Nanobody variants against the ESX secretion-associated protein EspG

Target, EspG from Pseudonocardiaceae: MVATLTEVEFDLTWEALGLGERPYPIDVPSFGTTTAEREELRIGVIGSLTAKNLHDGRELDRELEDHLVLLARNDFSLDGLLSVGVPLRVLGVGQGSRSALAVQAGGEVRVGAAGPGGVVAEVAGMLPEVPAGPGNPVTLPKRVFHDAIDAYAAGGFANLEHALNRGGVSGRDLRTVTTLVESARSGGGQVAANAVDRVGRRTRTPVLNWFDTSAGRYLVLTSPQPDGSDWLTIGPVDPQRLAGRIRDLVDGVRA

Starting nanobody (VHH): QLQLVESGGGLVQAGGSMRLSCAASGTIFAFEMGWHRQAPGKQRELVAKIWGGSTDYDDSVKGRFTISRDNTKNTVYLQMNSLKVEDTAVYYCAAIGFFFFVEFYWGQGTQVTVSS

Folding the sequences together gives this model.
């Protein structure tokens, strides 16, 4: 079953179930400013959920409740922000053989089980078929990229090139980064995987990020270094390899 | 975190014009900026977006609405002409993306009501 909730329905239902903090990346405000206002909203939400056959006047639909509980407490998750024609906030979760998927789009949150292929296949299936872009991978310090972006904001293309060059990016790599910075975007996304280990410690992977241009799709990998700095690798990626990378994140965090 | 604040909404008669503004708390030049709207009982929908020098519009507003931005003031505008009753909605400013990264920021929204 896939349940479609308004933001107010999600907010009040999450609170009524006592599930704690809203699960990243779902971004739903807390509606109402007083206890009395929240109680009035809660009563209204029961009515609207009953009209949807998601509540019977006494209790929330059992399947929906089970999915919401799993979104709050699980063994692993895949969280995502996807720009796929519309902005989506996605959370896929699993515990044993059970799974759930929440997708926030517009003013609604859709909640249900993940499909037969599981959480990874569901998230990857939301992505448009965009071929790999041309060119070779470029690796640079994240600090150098950030400084170059600041320079672009202050003085345009020439300042960007100068800042990249000062940071050690030259020749073909410089042309690649500058071309991509100026390319119009048609979409993109970021995902990260999370797990809870045997001692209850949460682990979150670095963000796997990609962006789409008219010339194709590019992957952005952040590689933390022992000294606390980060490096970026930006390179072409096709749909099959991107799906494989997303699967590797989830498999890796679960190991 | 980028903060976005919409202004300029209100009541307008059909056939009229209105200009919405979205003030950002930081630099917007690297973002795809957009206006979305949500009519009662409907899902939020894209109205217009701007990236670099390129714009794109939903078919229902093409030719009537114009998105623009002023990067020196970190402000995005939506000029709405020839307004119709069906344009009645809460209008939200959005910032999506940051060069190679995807980030989502939304304003609180401003009500536009078009009366006949």
């Amino acid at each position: 079953m896939v349940a479609t909730l308004t933001e107010v329905e999600f907010d009040l239902t999450w609170e009524a179930l006592g599930l704690g903090e809203r699960p990243y990346p779902i971004d739903v405000p807390s509606f109402g400013t007083t206890t009395a206002e929240r109680e009035e909203l809660r009563i209204g939400v029961i009515g609207s959920l009953t009209a949807k056959n998601l509540h019977d006047g006494r209790e929330l639909d059992r399947e929906l409740e089970d999915h919401l509980v799993l979104l709050a407490r699980n063994d692993f998750s895949l969280d995502g922000l996807l720009s796929v024609g519309v902005p989506l906030r996605v959370l896929g979760v699993g515990q044993g053989s059970r799974s759930a998927l929440a997708v926030q789009a517009g003013g609604e949150v859709r909640v249900g089980a993940a499909g037969p292929g599981g959480v990874v296949a569901e998230v990857a299936g939301m992505l448009p078929e965009v071929p790999a872009g041309p060119g070779n991978p470029v690796t640079l310090p994240k600090r150098v990229f950030h400084d170059a972006i600041d320079a672009y904001a202050a003085g345009g293309f020439a300042n960007l090139e100068h800042a990249l060059n000062r940071g050690g990016v030259s020749g073909r790599d410089l042309r690649t980064v500058t071309t991509l910075v100026e390319s119009a975007r048609s979409g993109g996304g970021q995902v990260a995987a999370n797990a809870v280990d045997r001692v209850g410690r949460r682990t979150r992977t670095p963000v796997l990020n990609w962006f789409d241009t008219s010339a194709g799709r590019y992957l952005v990998l952040t590689s933390p270094q022992p000294d606390g700095s980060d490096w970026l690798t930006i390179g072409p990626v096709d749909p099959q390899r991107l799906a494989g990378r997303i699967r590797d994140l989830v498999d890796g965090v679960r190991a | 975190q980028l903060q976005l604040v919409e202004s300029g909404g209100g009541l307008v008669q059909a056939g009229g014009s209105m200009r919405l503004s979205c003030a950002a708390s930081g630099t917007i030049f690297a973002f795809e900026m957009g206006w979305h709207r949500q009519a009662p009982g409907k899902q939020r929908e894209l109205v217009a977006k701007i990236w670099g020098g390129s714009t794109d519009y939903d078919d229902s507003v093409k030719g009537r609405f114009t998105i623009s931005r002023d990067n020196t003031k970190n402000t995005v505008y939506l000029q709405m002409n020839s307004l119709k009753v069906e344009d009645t909605a809460v209008y939200y400013c959005a910032a999506i993306g940051f060069f190679f990264f995807v980030e989502f920021y939304w304003g609180q929204g401003t009500q536009v009501t078009v009366s006949s």

Residues were numbered sequentially along each chain, not by an antibody scheme. Every structure and binding effect described here was computed, and none was measured.

The site combined target strands (L81 to S83, P87 to R89, S186 to Q190) with a helix carrying F145, I149, Y152 and A153 and the stretch from V181 to R185. In the starting binder's CDR3, V102 and F104 lay against the strands and made backbone hydrogen bonds to target Q190 and R89, while F99 and F100 faced the helix. Binder F29 in CDR1 also met the helix, and W51 in CDR2 sat beside target S183 to R185. Framework residues Q43, R44 and W106 touched target E108, G106 and P87, respectively. Each design was made from the parent sequence, meaning the best one so far, and compared with it.

Design 1 carried F104V, which made the predicted interaction far weaker than that of the parent sequence. The phenylalanine had rested against target L81, L82, P87, L88 and R89, a largely nonpolar patch. With valine, the binder could not be placed reliably, so there were no new contacts to read. A short, branched side chain probably could not span that patch.

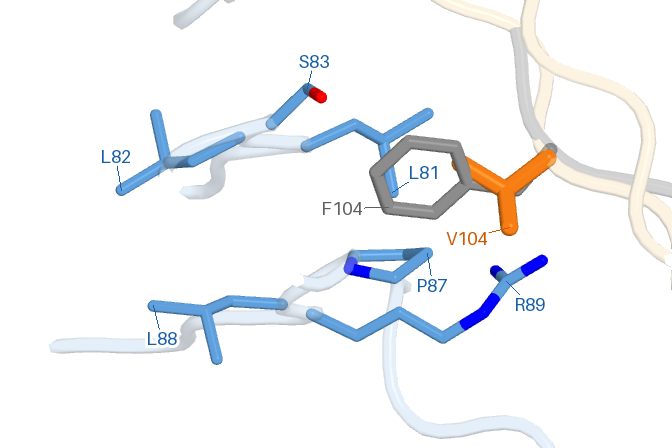
F104V is shown with target L81, L82, S83, P87, L88 and R89, with the old side chain in gray, the new one in orange and the target residues in blue. In every panel, a dashed line is a polar contact in that particular model; only those that persist from model to model count as bonds in the text.

Design 2 carried F104N, and its predicted effect on binding was strongly unfavorable. Again no dependable arrangement of the complex emerged. Asparagine offered a small polar amide to the surface that the ring had covered. Since nonpolar valine had also fared badly, the position seemed to need size or a flat shape as well as hydrophobicity.

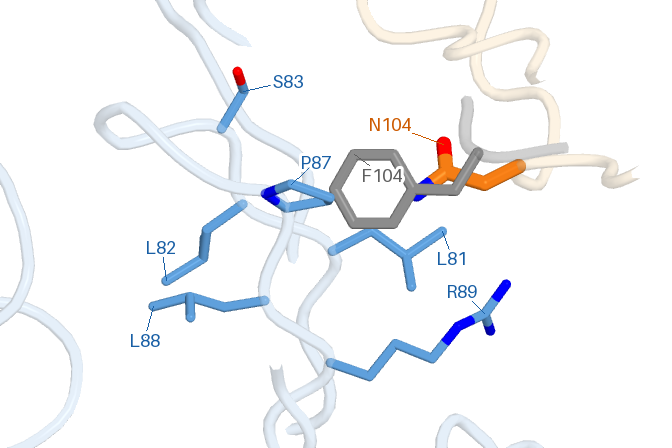
F104N is shown with target L81, L82, S83, P87, L88 and R89.

Design 3 introduced F99H, and owing to this mutation the modelled complex weakened greatly. Binder F99 had leaned on the aliphatic side chains of target I149 and V181, whereas the histidine variant had no well-defined binding mode. Histidine kept a ring, but a smaller and more polar one, whose nitrogens were probably costly to bury against hydrocarbon. The starting sequence remained the parent.

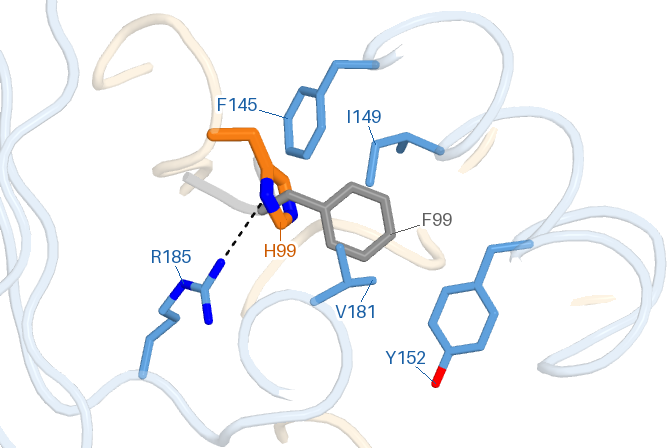
F99H is shown with target F145, I149, Y152, V181 and R185.

With G52K and F100L together, in design 4, the complex seemed more tightly bound in the prediction. In CDR2, G52 had made no consistent contact, while the lysine reached target E182 and formed a salt bridge. In CDR3, F100 had touched target F145, and the leucine met K142 and H146 as well. Elsewhere, binder F104 lost contact with target L88. The charge pairing, a better fit of leucine against the helix, or both could have helped, but neither mutation was tested alone. Both entered the parent sequence.

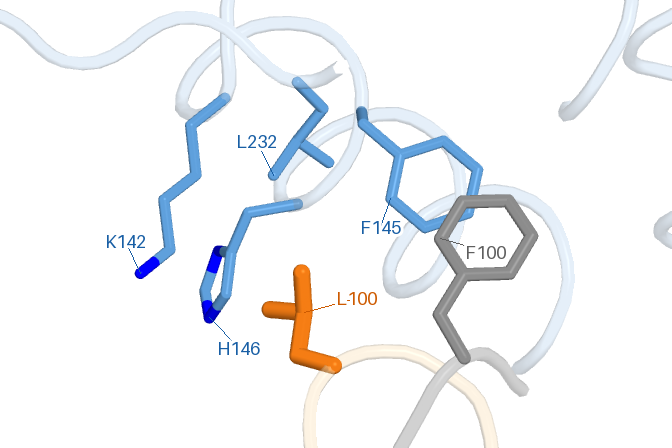
F100L is shown with target K142, F145, H146 and L232, with the old binder laid onto the new pose.

Relative to that parent sequence, F98Y in design 5 made the predicted interaction stronger. The CDR3 phenylalanine had lain across target S83, R185, G187 and G188, where the glycines left room for a flat ring close to the backbone. Tyrosine kept this packing and added a hydrogen bond to S83, which plausibly explained the gain. Binder I96 also came against S83, although binder W51 lost its hydrogen bond to the backbone of target S183. F98Y was carried forward.

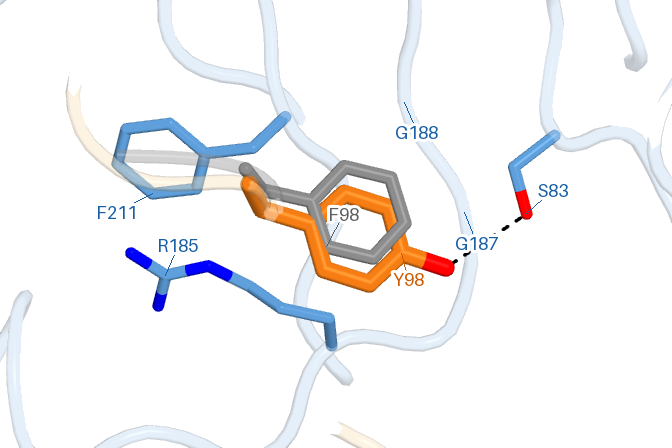
F98Y is shown with target S83, R185, G187, G188 and F211.

Design 6 carried Y98R, which was computed to be strongly unfavorable for binding. The tyrosine's packing and its hydrogen bond to target S83 gave way to just a backbone hydrogen bond with target R185. Binder L100 traded target H146 for F211, and binder F29 and I96 lost target G156 and S83, respectively. A flexible arginine probably replaced the ring poorly, and its positive charge may have been unwelcome near R185. Y98 stayed.

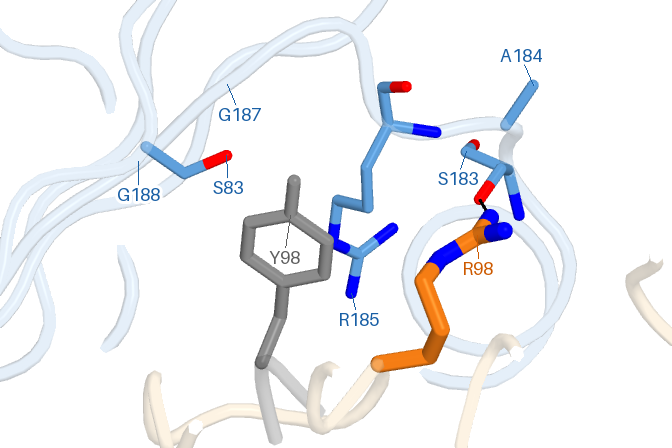
Y98R is shown with target S83, S183, A184, R185, G187 and G188.

Design 7 introduced F101P, and as a result the modelled complex strengthened. This CDR3 phenylalanine had only grazed target Q190 and N209, and the proline only grazed Q190, so direct contacts did not explain the gain. Its neighbor L100 picked up target N209 and L232 while leaving H146, and binder I96 left target S83. Proline restricts the backbone and may have held the loop in a shape that seated L100 better. F101P joined the parent sequence.

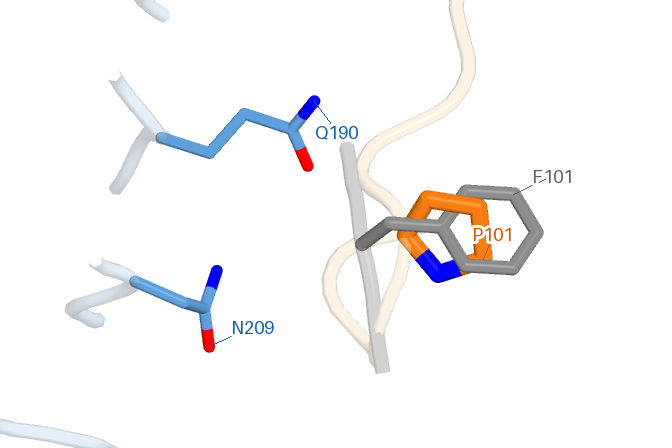
F101P is shown with target Q190 and N209.

With A30D and F104P, in design 8, the predicted complex seemed far more loosely bound. In the parent, CDR1 residue A30 had touched target A153, and F104 had covered target L81, L82, S83, P87 and R89. The variant gave no trustworthy placement. Loss of the ring was a likely cause, given the earlier mutations at 104, but a charge at position 30 could have contributed too. Neither mutation was kept.

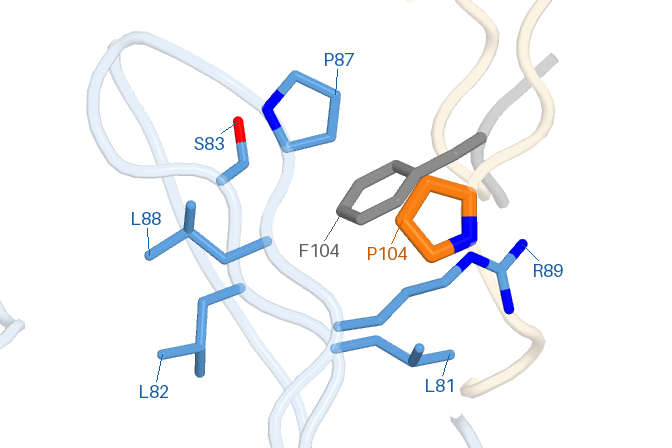
F104P is shown with target L81, L82, S83, P87, L88 and R89.

Design 9 placed Y98R in the parent sequence that now held P101, and the mutation made the predicted interaction far weaker. The tyrosine had still been hydrogen-bonded to target S83 and spread over R185, G187 and G188. This time the arginine variant could not be positioned with any certainty. Arginine thus appeared to suit this spot poorly in both versions of the loop.

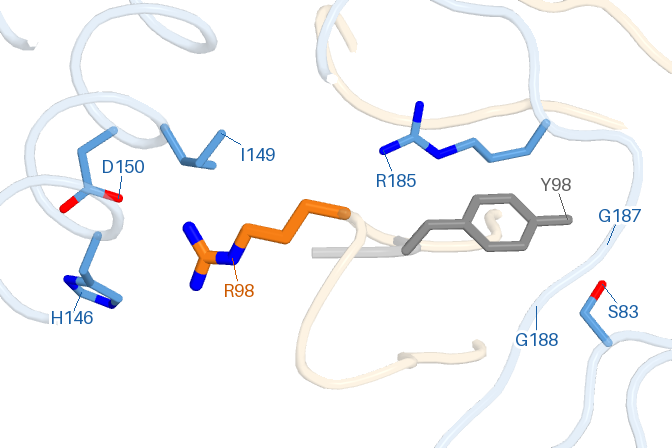
Y98R is shown with target S83, H146, I149, D150, R185, G187 and G188, with the variant laid onto the earlier design's pose.

Design 10 carried F29A, which had essentially no effect on predicted binding. The CDR1 ring had touched target Y152, A153 and G156, and alanine kept only A153. Meanwhile, binder K52 gained contact with target E182, and binder I96 with target P87. Either these shifts compensated, or the ring had contributed little despite its contacts. The parent sequence kept F29.

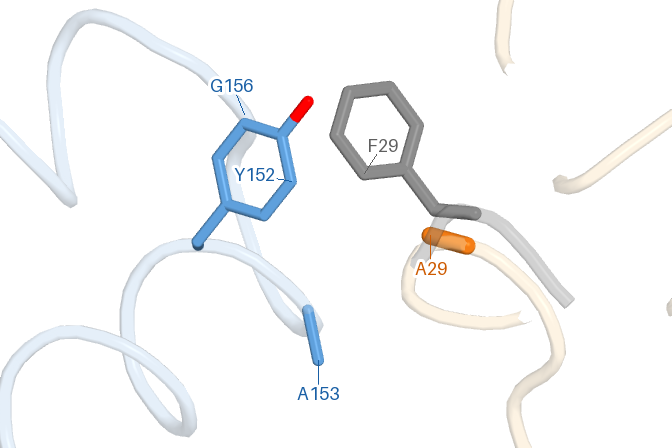
F29A is shown with target Y152, A153 and G156.

Owing to W51V, in design 11, the modelled complex weakened. In the parent, the CDR2 tryptophan had hydrogen-bonded to the backbone of target E182 and rested on S183 and A184. Valine, much smaller and lacking a side-chain donor, reached only A184. New contacts from binder K52 to target E182 and from binder F99 to target R185 apparently did not make up the loss, and W51 stayed.

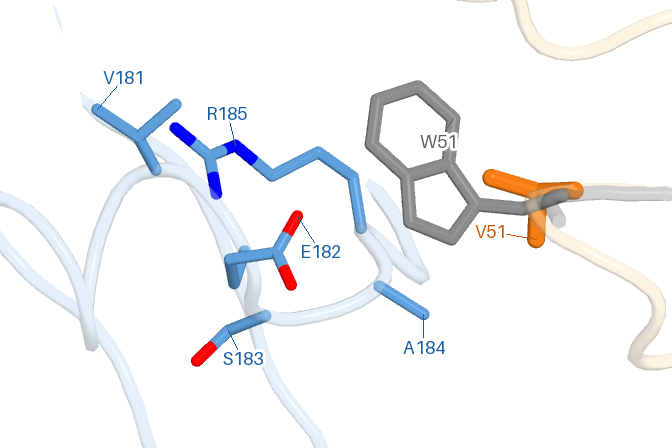
W51V is shown with target V181, E182, S183, A184 and R185.

With T27V and S54L, in design 12, the computed complex seemed about as tightly bound as before. Position 27 in CDR1 only brushed target A153 with either side chain, and the same held for position 54 in CDR2 and target A184. Added hydrophobicity at the rim probably buried too little surface to matter. The parent sequence was unchanged.

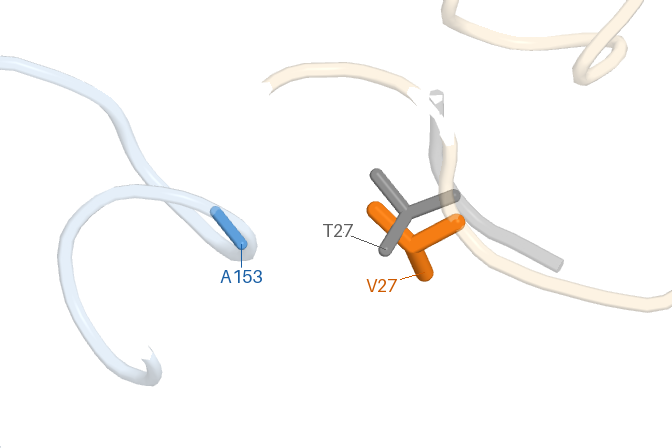
T27V is shown with target A153.

Relative to the parent sequence, K52I and Y98S in design 13 made the predicted interaction far weaker. In this parent, K52 had packed against target Y152 and hydrogen-bonded to it, and isoleucine kept only the packing. Serine at 98 lost the tyrosine's hydrogen bond and broad coverage, merely skimming target R185 and N209. Binder W51 gained contacts with target V181 and R185, and binder F99 with target F145, while CDR1 lost some of its hold around target A153 and G156. Removing the ring probably hurt, but the two mutations were not separated, and neither was kept.

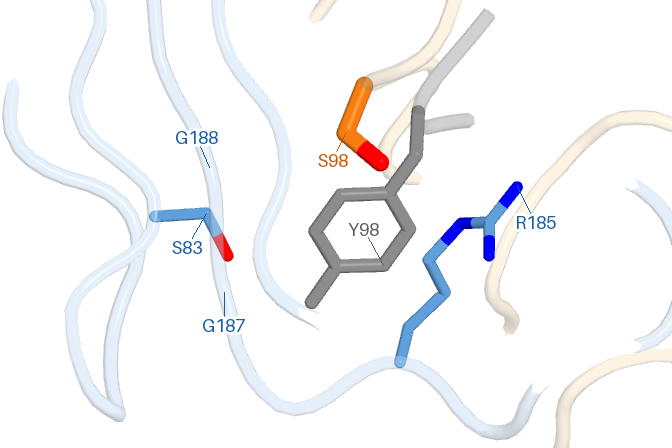
Y98S is shown with target S83, R185, G187 and G188.

Design 14 carried Y98T, and its predicted effect on binding was unfavorable. Threonine hydrogen-bonded to target R185 but gave up the bond to S83 and the packing that extended over G187 and G188. Binder I96 and F99 gained contacts with target P87 and R185, respectively. The penalty was milder than with arginine, perhaps because threonine was uncharged, but a polar contact did not seem to substitute for the ring. Y98 was retained.

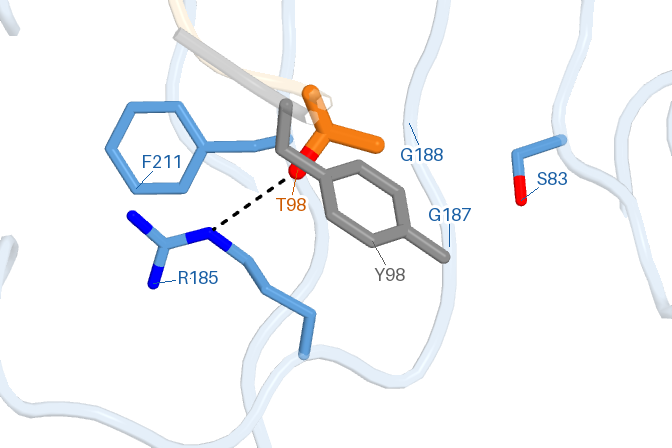
Y98T is shown with target S83, R185, G187, G188 and F211.

Design 7 was the best overall, carrying G52K, F98Y, F100L and F101P. It was predicted to bind far better than the starting nanobody, and its interface was modelled with confidence.

Its sequence: QLQLVESGGGLVQAGGSMRLSCAASGTIFAFEMGWHRQAPGKQRELVAKIWKGSTDYDDSVKGRFTISRDNTKNTVYLQMNSLKVEDTAVYYCAAIGYFLPVEFYWGQGTQVTVSS

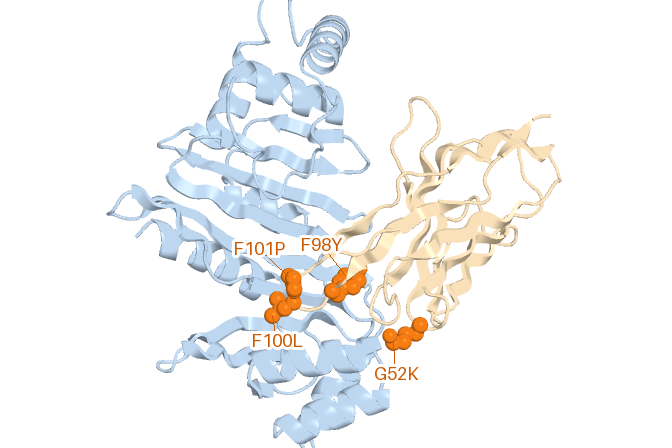
The whole final complex is shown with the target in pale blue, the binder in pale orange and the side chains that differ from the start as orange spheres.

Against this target, the predictions favored a binder anchored by aromatic residues in CDR3: phenylalanine at 104 on the patch around target L81 and P87, phenylalanine at 99 against target I149 and V181, and tyrosine at 98 over target G187 and G188 with a hydrogen bond to S83. They also favored proline at 101, probably for loop shape, and tryptophan at 51 along target E182 to A184. Binder K52 and L100 were favored as a pair, and in the best design the lysine met target Y152 while the leucine lay among target V207, N209, V220 and L232. Binder V102 made a backbone hydrogen bond to target Q190 but was never varied.

Binder positions 27, 29 and 54 tolerated the mutations tried without benefiting from them. The predictions argued against small side chains at 104 or 51, histidine at 99, and arginine or a short polar residue in place of the ring at 98.